The target was a bacterial integron gene cassette protein.

Target sequence: MNTQLKSQIVEYSTKNAYVAEHFTTPKCGACGCETFTIVMNENEGVAARICTSCNAEHGIGDSDDFIDDVEEVYPIECTCDANQFKIMAGVALYDGSEDVRWFYLGCECVSCGLSGVYGDWKNEFDGFRELLGRV

Starting binder sequence: RQHRREPSFFQEAFDEVKERAGLDSLSSSEISKKRLLLRRFFVDTFGDVTAGEMSKEERLQFVERFIEFLERQ

Folding the sequences together gives this model.
């Protein structure tokens, strides 16, 4: 468990008023590697990961439901100019519900260790366990 | 897609940063770096105040303070 990245998601989400309560740290489904390059369009609420070891591509969460309507995605880079990350997703739920209201994507640079939330967006999804399972 | 059309606090704040600091020509990689820095800056400043508790004036002050932070980098 990446405790620092989780703390950063919790701290940011607390200030955003939609506190993240459930988290996942994905691995590549094909090869088990934990590091990725990331593409995102934060305004459209989509992101994808590309495994640095085997190049498998994966839409993060429910991104594949929307990515056909998005004209461009952009690569994420650390301030040190590196582009490989370990990631963690966090979600906030509606009160008294298992349904997701907000999504957070945290990334930790493999090269220099700088970490933080790179994207967050309103994410209506029924049942957080299914959404997190798709990260 | 309607659930993603409403701008978040940080989308609005960053749009204000771009307008006031004249950052419209930045590459997508520079934009991504500055969005991270804005999020970390908000966590590190303004104590326990949440985005929903900030007045319009407080939000503009936050934007101006972040621009000053960028200029000192």
């Amino acid at each position: 468990m990446n405790t620092q990245l989780k703390s950063q998601i919790v701290e940011y989400s607390t200030k955003n008023a939609y506190v993240a309560e459930h988290f996942t740290t994905p691995k590549c489904g094909a090869c088990g590697c934990e590091t990725f390059t990331i593409v995102m369009n934060e305004n459209e609420g989509v992101a994808a990961r590309i495994c640095t070891s085997c190049n498998a591509e994966h839409g993060i969460g429910d991104s594949d439901d929307f990515i056909d309507d998005v004209e461009e995605v952009y690569p994420i880079e650390c301030t040190c100019d590196a582009n490989q990350f370990k990631i963690m997703a966090g979600v906030a739920l509606y009160d008294g519900s298992e349904d997701v209201r907000w999504f957070y994507l945290g990334c930790e640079c493999v090269s220099c260790g700088l970490s933080g939330v790179y994207g967050d967006w309103k994410n209506e999804f029924d049942g957080f366990r299914e959404l997190l399972g798709r990260v | 897609r309607q659930h993603r059309r409403e701008p978040s606090f940080f989308q609005e704040a960053f749009d204000e940063v771009k307008e006031r600091a004249g950052l419209d020509s930045l590459s997508s990689s520079e934009i991504s770096k500055k969005r991270l820095l804005l999020r970390r800056f908000f966590v590190d400043t303004f104590g326990d105040v949440t985005a929903g508790e900030m007045s319009k004036e407080e939000r503009l002050q936050f934007v101006e303070r972040f621009i000053e932070f960028l200029e000192r980098q």

All structures and binding effects described here were computed, and none was measured.

## Candidate 1

The binder mutations p.Arg1Met and p.Arg39Ile together gave a large predicted loss against the starting design. Arg39, in the binder's second helix, had formed salt bridges with target Glu42 and Asp120, donated hydrogen bonds to Tyr12 and the Tyr118 backbone, and lain against Tyr12, Val117 and Gly119. Arg1, in the N-terminal loop, had only rested on target Asp69.

The mutant could not be placed reliably on the target. Isoleucine cannot reproduce arginine's polar interactions, so position 39 was the likelier cause, although it was not mutated alone. The starting design was retained.

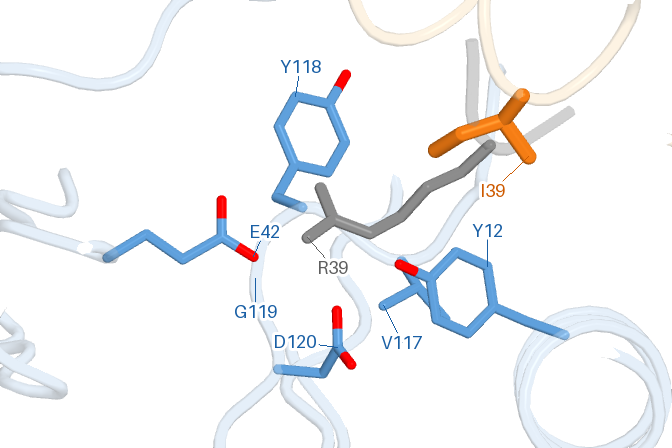
Binder mutation p.Arg39Ile, with the old side chain in gray, the new one in orange, and target residues including Tyr12, Glu42 and Asp120 in blue. Dashes in these pictures mark polar contacts in a single prediction; the description keeps to bonds found in a majority of the models.

## Candidate 2

The mutation p.Leu36Phe was predicted to improve binding. In the second helix, leucine had contacted target Leu114, Gly116 and Tyr118; phenylalanine kept these partners and added Ser115. A broad, flat ring probably covered this strand better, particularly where glycine left the backbone exposed. The gain came even though binder Arg40 lost its packing with target Leu114 and its hydrogen bond to the Ser115 backbone. Phe36 was carried forward.

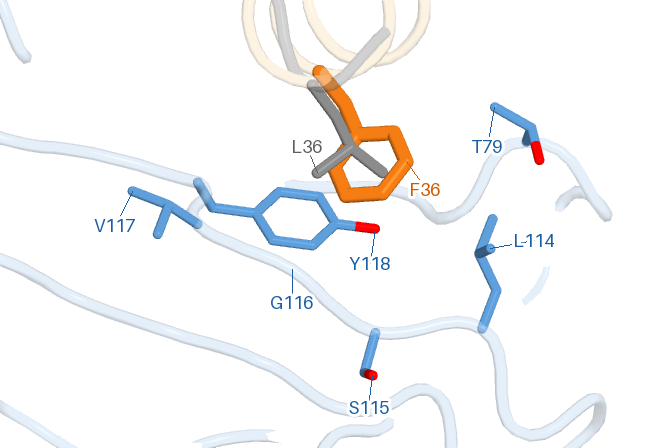
The p.Leu36Phe site beside target Leu114, Ser115, Gly116 and Tyr118.

## Candidate 3

With p.Phe10Met, the binder was predicted to bind more tightly than the best design so far. Phenylalanine, in the first helix, had only grazed target Tyr12 and Glu42, whereas methionine settled against Tyr12. Its flexible side chain may have fitted the tyrosine more easily than a rigid ring could. Elsewhere, binder Arg5 gained contact with target Trp121 and a hydrogen bond to the Lys122 backbone, and binder Gln11 met target Asn43. Met10 was kept.

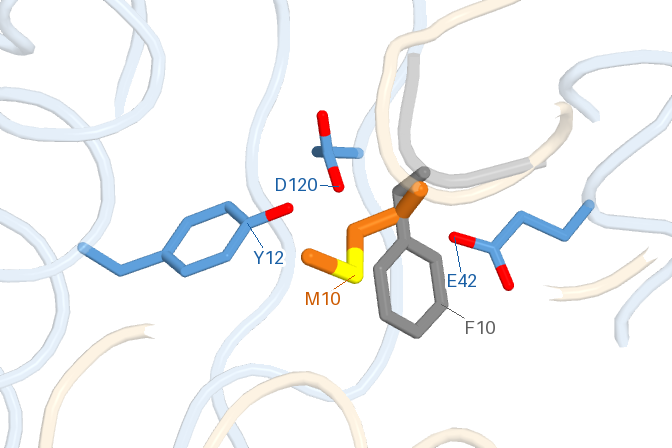
The p.Phe10Met site with target Tyr12, Glu42 and Asp120.

## Candidate 4

Predicted binding was essentially unchanged by p.Ser28Thr in the second helix. Both small hydroxyl residues lay against target Tyr74, and the added methyl group found no new partner. In the binder's N-terminal loop, Arg4 engaged target Gly45 and Asp62 while Arg5 released target Trp121 and Lys122. The mutation was not adopted.

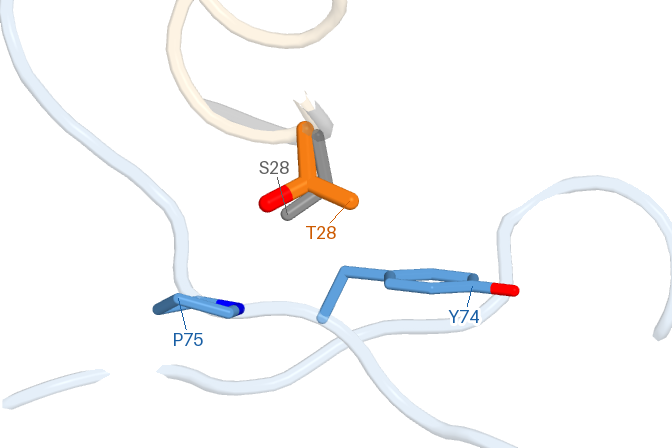
Binder p.Ser28Thr next to target Tyr74 and Pro75.

## Candidate 5

The mutation p.Arg40Val was predicted to be neutral. With Phe36 in place, this second-helix arginine had only marginal contact with target Leu114 and Ser115, and valine made no lasting contact. Arg40 therefore appeared to contribute little, despite being next to the extensively engaged Arg39. The best design so far stood.

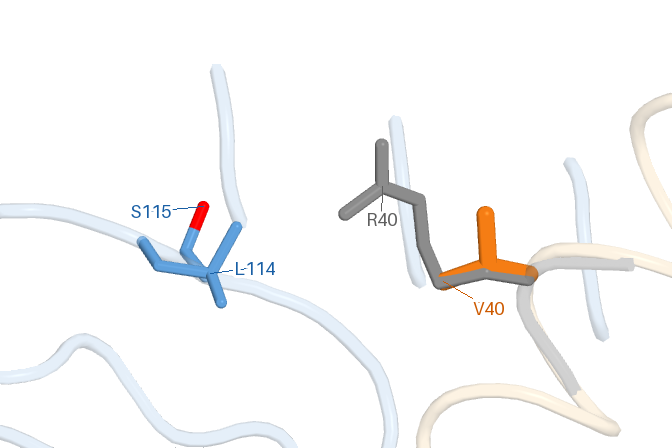
Binder p.Arg40Val with target Leu114 and Ser115.

## Candidate 6

Combining p.Arg1Lys with p.Ser32His left predicted binding about the same. At the N-terminus, arginine had brushed target Asp65, Phe66 and Asp69, while lysine lay against Phe66 and Glu124. In the second helix, histidine rested on target Ile76, where serine had only skimmed Pro75, Ile76 and Glu77. Closer contact at these sites brought no net predicted benefit, and neither mutation was kept.

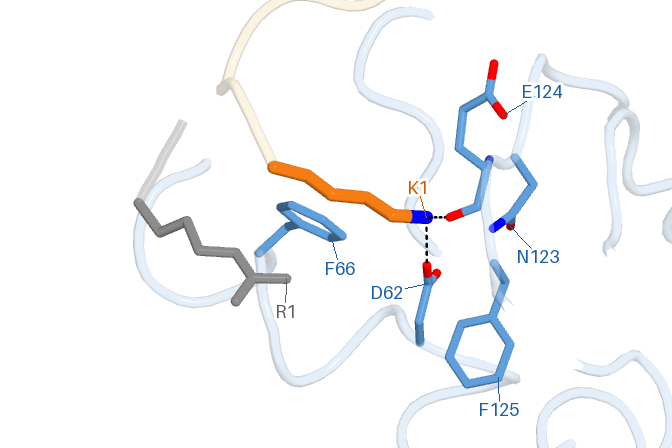
Binder p.Arg1Lys near target Phe66 and Glu124, with the earlier binder overlaid on the new pose.

## Candidate 7

The pair p.Ser28Gln and p.Gly52Pro produced a predicted gain. Glutamine contacted target Tyr74, as serine had. In the loop after the second helix, Gly52 had lacked a stable partner, whereas proline sat against target Ala17. Binder Arg4 also gained packing with target Glu44 and Gly45 and a hydrogen bond to the Gly45 backbone, while the backbone of binder Phe46 lost its bond to target Lys15.

Proline may have helped by adding a small nonpolar contact or stiffening the loop, but the effects of the two mutations were not separated. Both were carried forward.

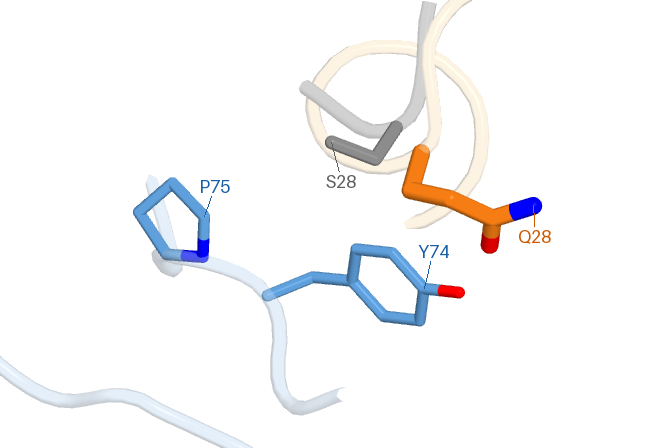
The p.Ser28Gln site beside target Tyr74 and Pro75.

## Candidate 8

In the first helix, p.Gln11His was predicted to impair binding. Histidine preserved glutamine's packing with target Asn43 and added a hydrogen bond to it, so the local contacts did not explain the loss. The binder's N-terminal loop also shifted: Arg4 left target Glu44 and Gly45, and Arg5 engaged target Gly45 and Asp62. Whether this exchange mattered was unclear. Gln11 was retained.

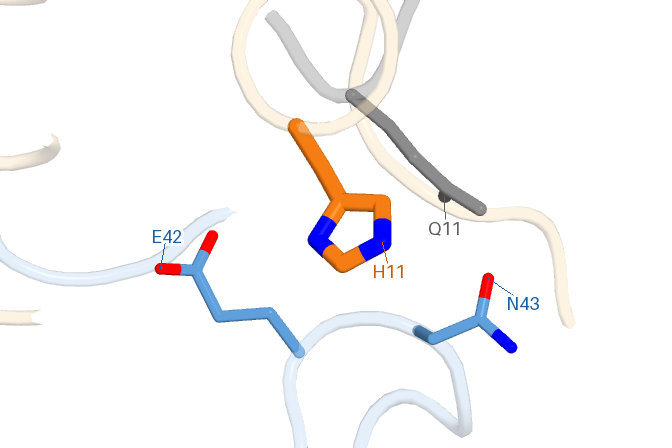
Binder p.Gln11His with target Glu42 and Asn43.

## Candidate 9

A binder carrying p.Ser8Glu was predicted to bind more weakly. Both residues, in the loop before the first helix, lay against target Trp102. A larger, negatively charged group may have been poorly suited to that aromatic surface and to nearby target Asp120.

More distant contacts changed too. Binder Ser29 went from hydrogen bonding with target Glu77 to simply touching it, binder Arg4 lost packing with target Glu44, and a backbone bond to target Lys15 passed from binder Phe42 to Phe46. The mutation was discarded.

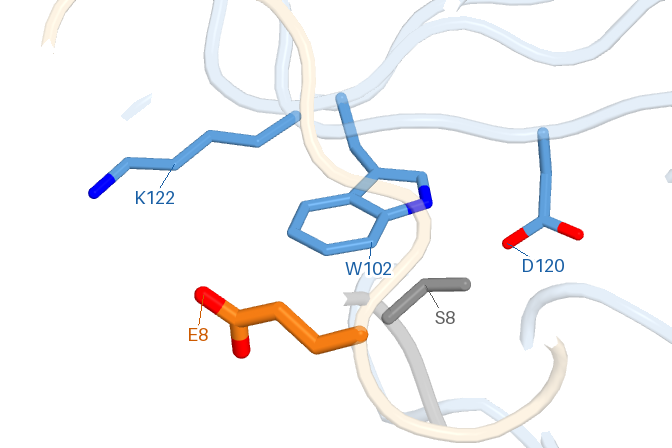
The p.Ser8Glu site with target Trp102, Asp120 and Lys122.

## Candidate 10

Together, p.Arg1His and p.Glu6Trp were predicted to be deleterious. Both lay in the N-terminal loop. Histidine gave up arginine's contact with target Phe66, and tryptophan leaned on target Lys122 in place of glutamate's salt bridge. Binder Arg4 also lost contacts with target Glu44 and Gly45, although the backbone of binder Phe46 regained its bond to target Lys15. Removal of the charge pair was a plausible cause, but was not tested alone. Neither mutation was kept.

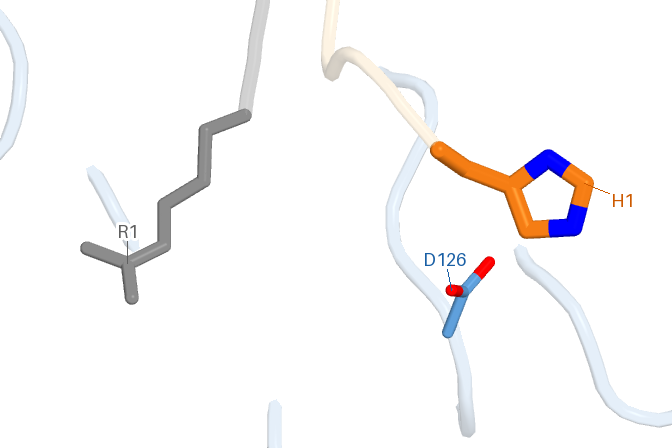
Binder p.Arg1His and target Asp126, with the earlier binder overlaid on the new pose.

## Candidate 11

With p.Val49Lys, predicted binding was unchanged. Valine, in the loop after the second helix, had accepted a hydrogen bond from target Lys15 through its backbone. Lysine made only a glancing contact there, and binder Arg4 lost its packing with target Glu44. That backbone bond seemed dispensable, perhaps because neighboring binder carbonyls still held Lys15. Val49 stayed.

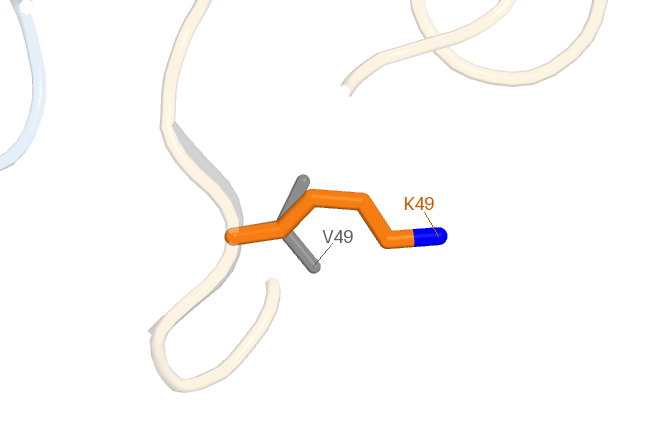
The p.Val49Lys site, with no target residue near enough to be shown.

## Candidate 12

The combination of p.Gln2Asn and p.Gln11Leu was predicted to be neutral. Gln2 had no persistent partner, and asparagine at this loop position only grazed target Glu44 and Phe66. Leucine kept Gln11's contact with target Asn43 and added Glu42, suggesting that position 11 did not require a polar side chain.

Hydrogen bonds appeared between binder Ser32 and the target Glu77 backbone, and between the binder Phe46 backbone and target Lys15. Meanwhile, binder Lys33 lost its salt bridge to Glu77, and binder Thr45 and Val49 lost their backbone bonds to Lys15. These changes may have offset one another, and the pair was not adopted.

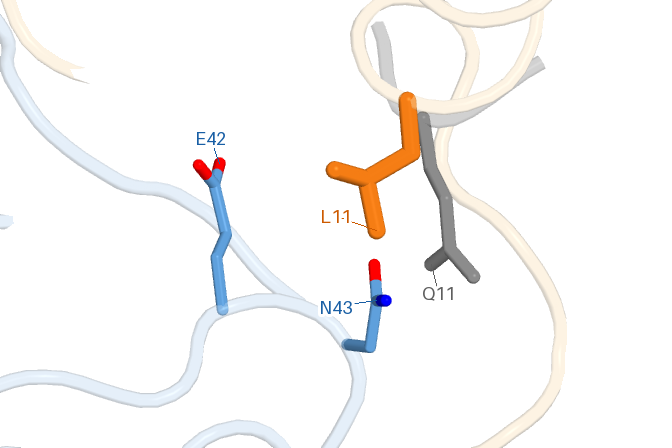
Binder p.Gln11Leu beside target Glu42 and Asn43.

## Candidate 13

Neither a predicted gain nor a loss followed from p.Arg4Lys with p.Leu37Thr. Arg4 had hydrogen bonded to the backbone of target Glu44 and Gly45, lain against both and Phe66, and formed a salt bridge with Asp62. Lysine scarcely reached Glu44. In the second helix, the shorter threonine largely lost leucine's contact with target Thr79.

Binder Arg5 moved against target Glu44, perhaps compensating in part, while binder Lys33 lost its salt bridge to target Glu77. The contacts did not readily account for the neutral result. The best design so far was retained.

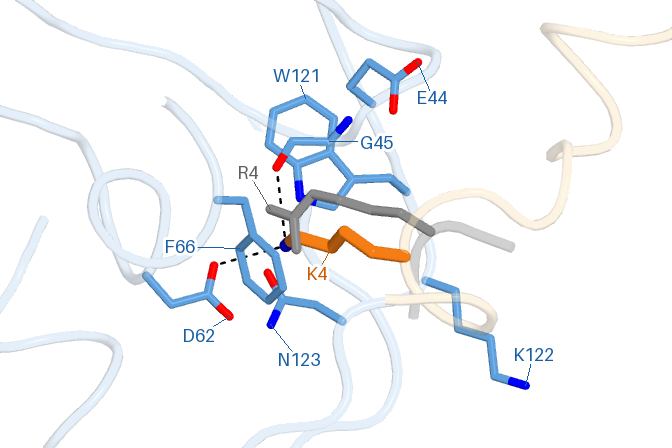
The p.Arg4Lys site with target Glu44, Gly45, Asp62 and Phe66.

## Candidate 14

Introducing p.Arg4Met and p.Pro52Asp also left predicted binding unchanged. Methionine kept none of arginine's target contacts, again suggesting that they were worth less than their extent implied. Aspartate lay against target Ala17 as proline had, so that contact did not require the proline ring. Binder Arg40 regained its hydrogen bond to the target Ser115 backbone, and binder Ala51 met target Asn16, which may have masked a cost. Neither mutation was carried forward.

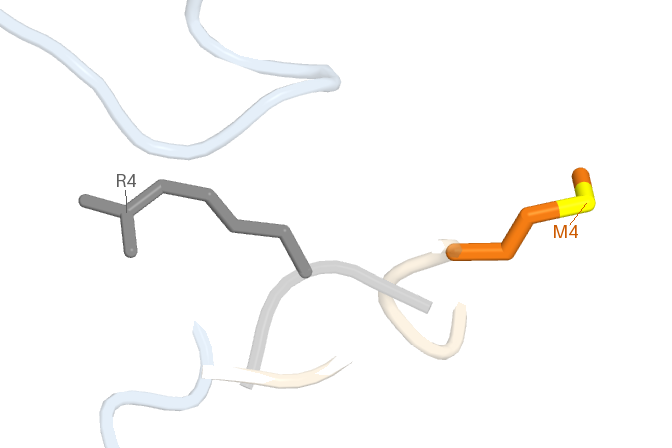
Binder p.Arg4Met, with the earlier binder overlaid on the new pose and no target residue near enough to be shown.

## Candidate 15

In the second helix, p.Ser32Asn was predicted to be neutral. Serine had lightly touched target Ile76, and asparagine skimmed Tyr74, Pro75 and Ile76 without settling on any of them. The hydrogen bond from binder Arg40 to the target Ser115 backbone returned, with no evident benefit. Ser32 was kept.

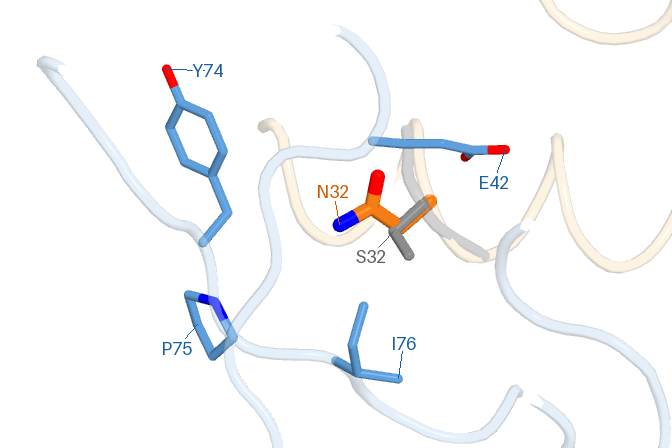
Binder p.Ser32Asn near target Tyr74, Pro75 and Ile76.

## Candidate 16

The p.Gln28Tyr mutant was predicted to bind about as tightly as the best design so far. Tyrosine maintained the contact with target Tyr74 and added a hydrogen bond to Glu72, while binder Arg4 lost packing with target Glu44. A surface hydrogen bond competes with water, which may explain why this one added little. Gln28 remained.

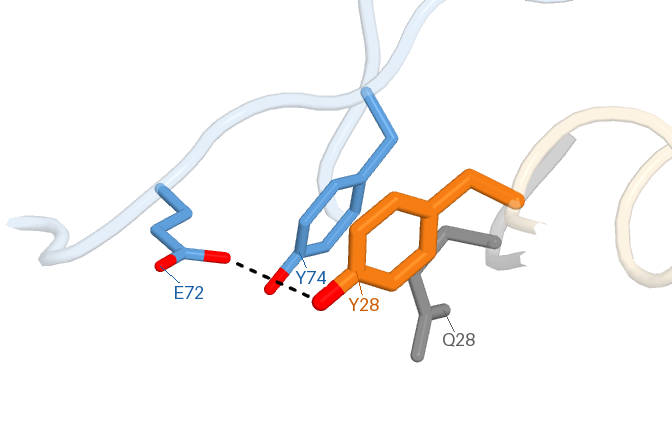
The p.Gln28Tyr site with target Glu72 and Tyr74.

## Candidate 17

Predicted binding was reduced by p.Arg1His combined with p.Phe36Val. Histidine preserved the contact with target Phe66, but valine reached only Tyr118, giving up target Leu114, Ser115 and Gly116. Binder Arg39 also lost its hydrogen bond to target Tyr12. New contacts from binder Arg4 to target Trp121 and from binder Arg35 to target Asn43 did not make up the difference.

The smaller side chain at position 36 was the likelier cause, consistent with phenylalanine's predicted advantage over leucine. However, p.Arg1His had also been present in candidate 10, and a contribution from it could not be excluded. Both mutations were discarded.

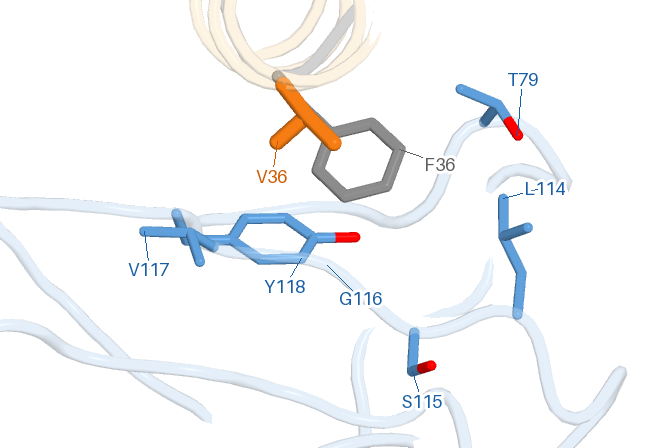
Binder p.Phe36Val with target Leu114, Ser115, Gly116 and Tyr118.

## Final design

Candidate 7 was the best design overall. It carried p.Phe10Met, p.Ser28Gln, p.Leu36Phe and p.Gly52Pro, and showed a large predicted gain over the starting binder, with a confidently modelled interface.

Final binder sequence: RQHRREPSFMQEAFDEVKERAGLDSLSQSEISKKRFLLRRFFVDTFGDVTAPEMSKEERLQFVERFIEFLERQ

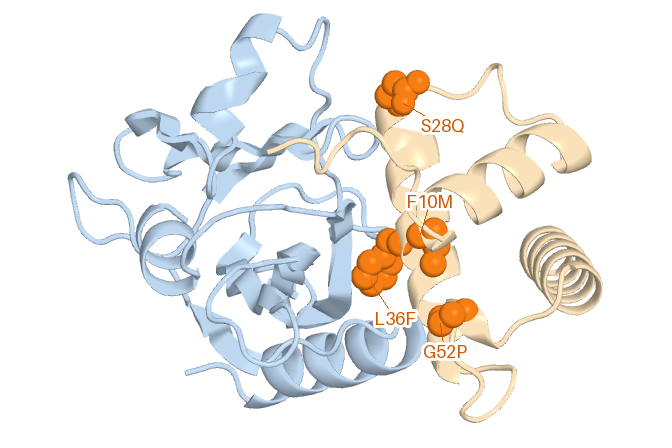
The whole final complex, with the target in pale blue, the binder in pale orange, and side chains that differ from the start as orange spheres.

## What the predictions favored

The predictions favored a binder anchored by its second helix. Position 36 was best served by a broad aromatic side chain covering the target strand from Leu114 to Tyr118. Position 39 appeared to need arginine, which paired with target Glu42 and Asp120 and bonded to Tyr12. In the first helix, flexible, nonpolar Met10 was preferred to phenylalanine against target Tyr12.

Around this core, the favored design kept a small, uncharged residue at position 8 against target Trp102 and an acidic one at position 6 opposite target Lys122. Binder Gln28 and Pro52, contacting target Tyr74 and Ala17 respectively, were predicted to be beneficial as a pair, though both positions accepted alternatives. Binder Lys33 paired with target Glu77 and Asp81, and binder Arg35 with target Glu42, but neither was mutated. Target Lys15 was held mainly by backbone groups at and beyond the end of the second helix.

The predictions argued against glutamate at position 8 and histidine at position 11 and, on the less direct evidence of paired mutations, against removing Arg39, shrinking Phe36 or replacing Glu6. Binder positions 2, 4, 32, 37, 40 and 49 tolerated the mutations tried, and extra peripheral contacts alone did not reliably improve predicted binding.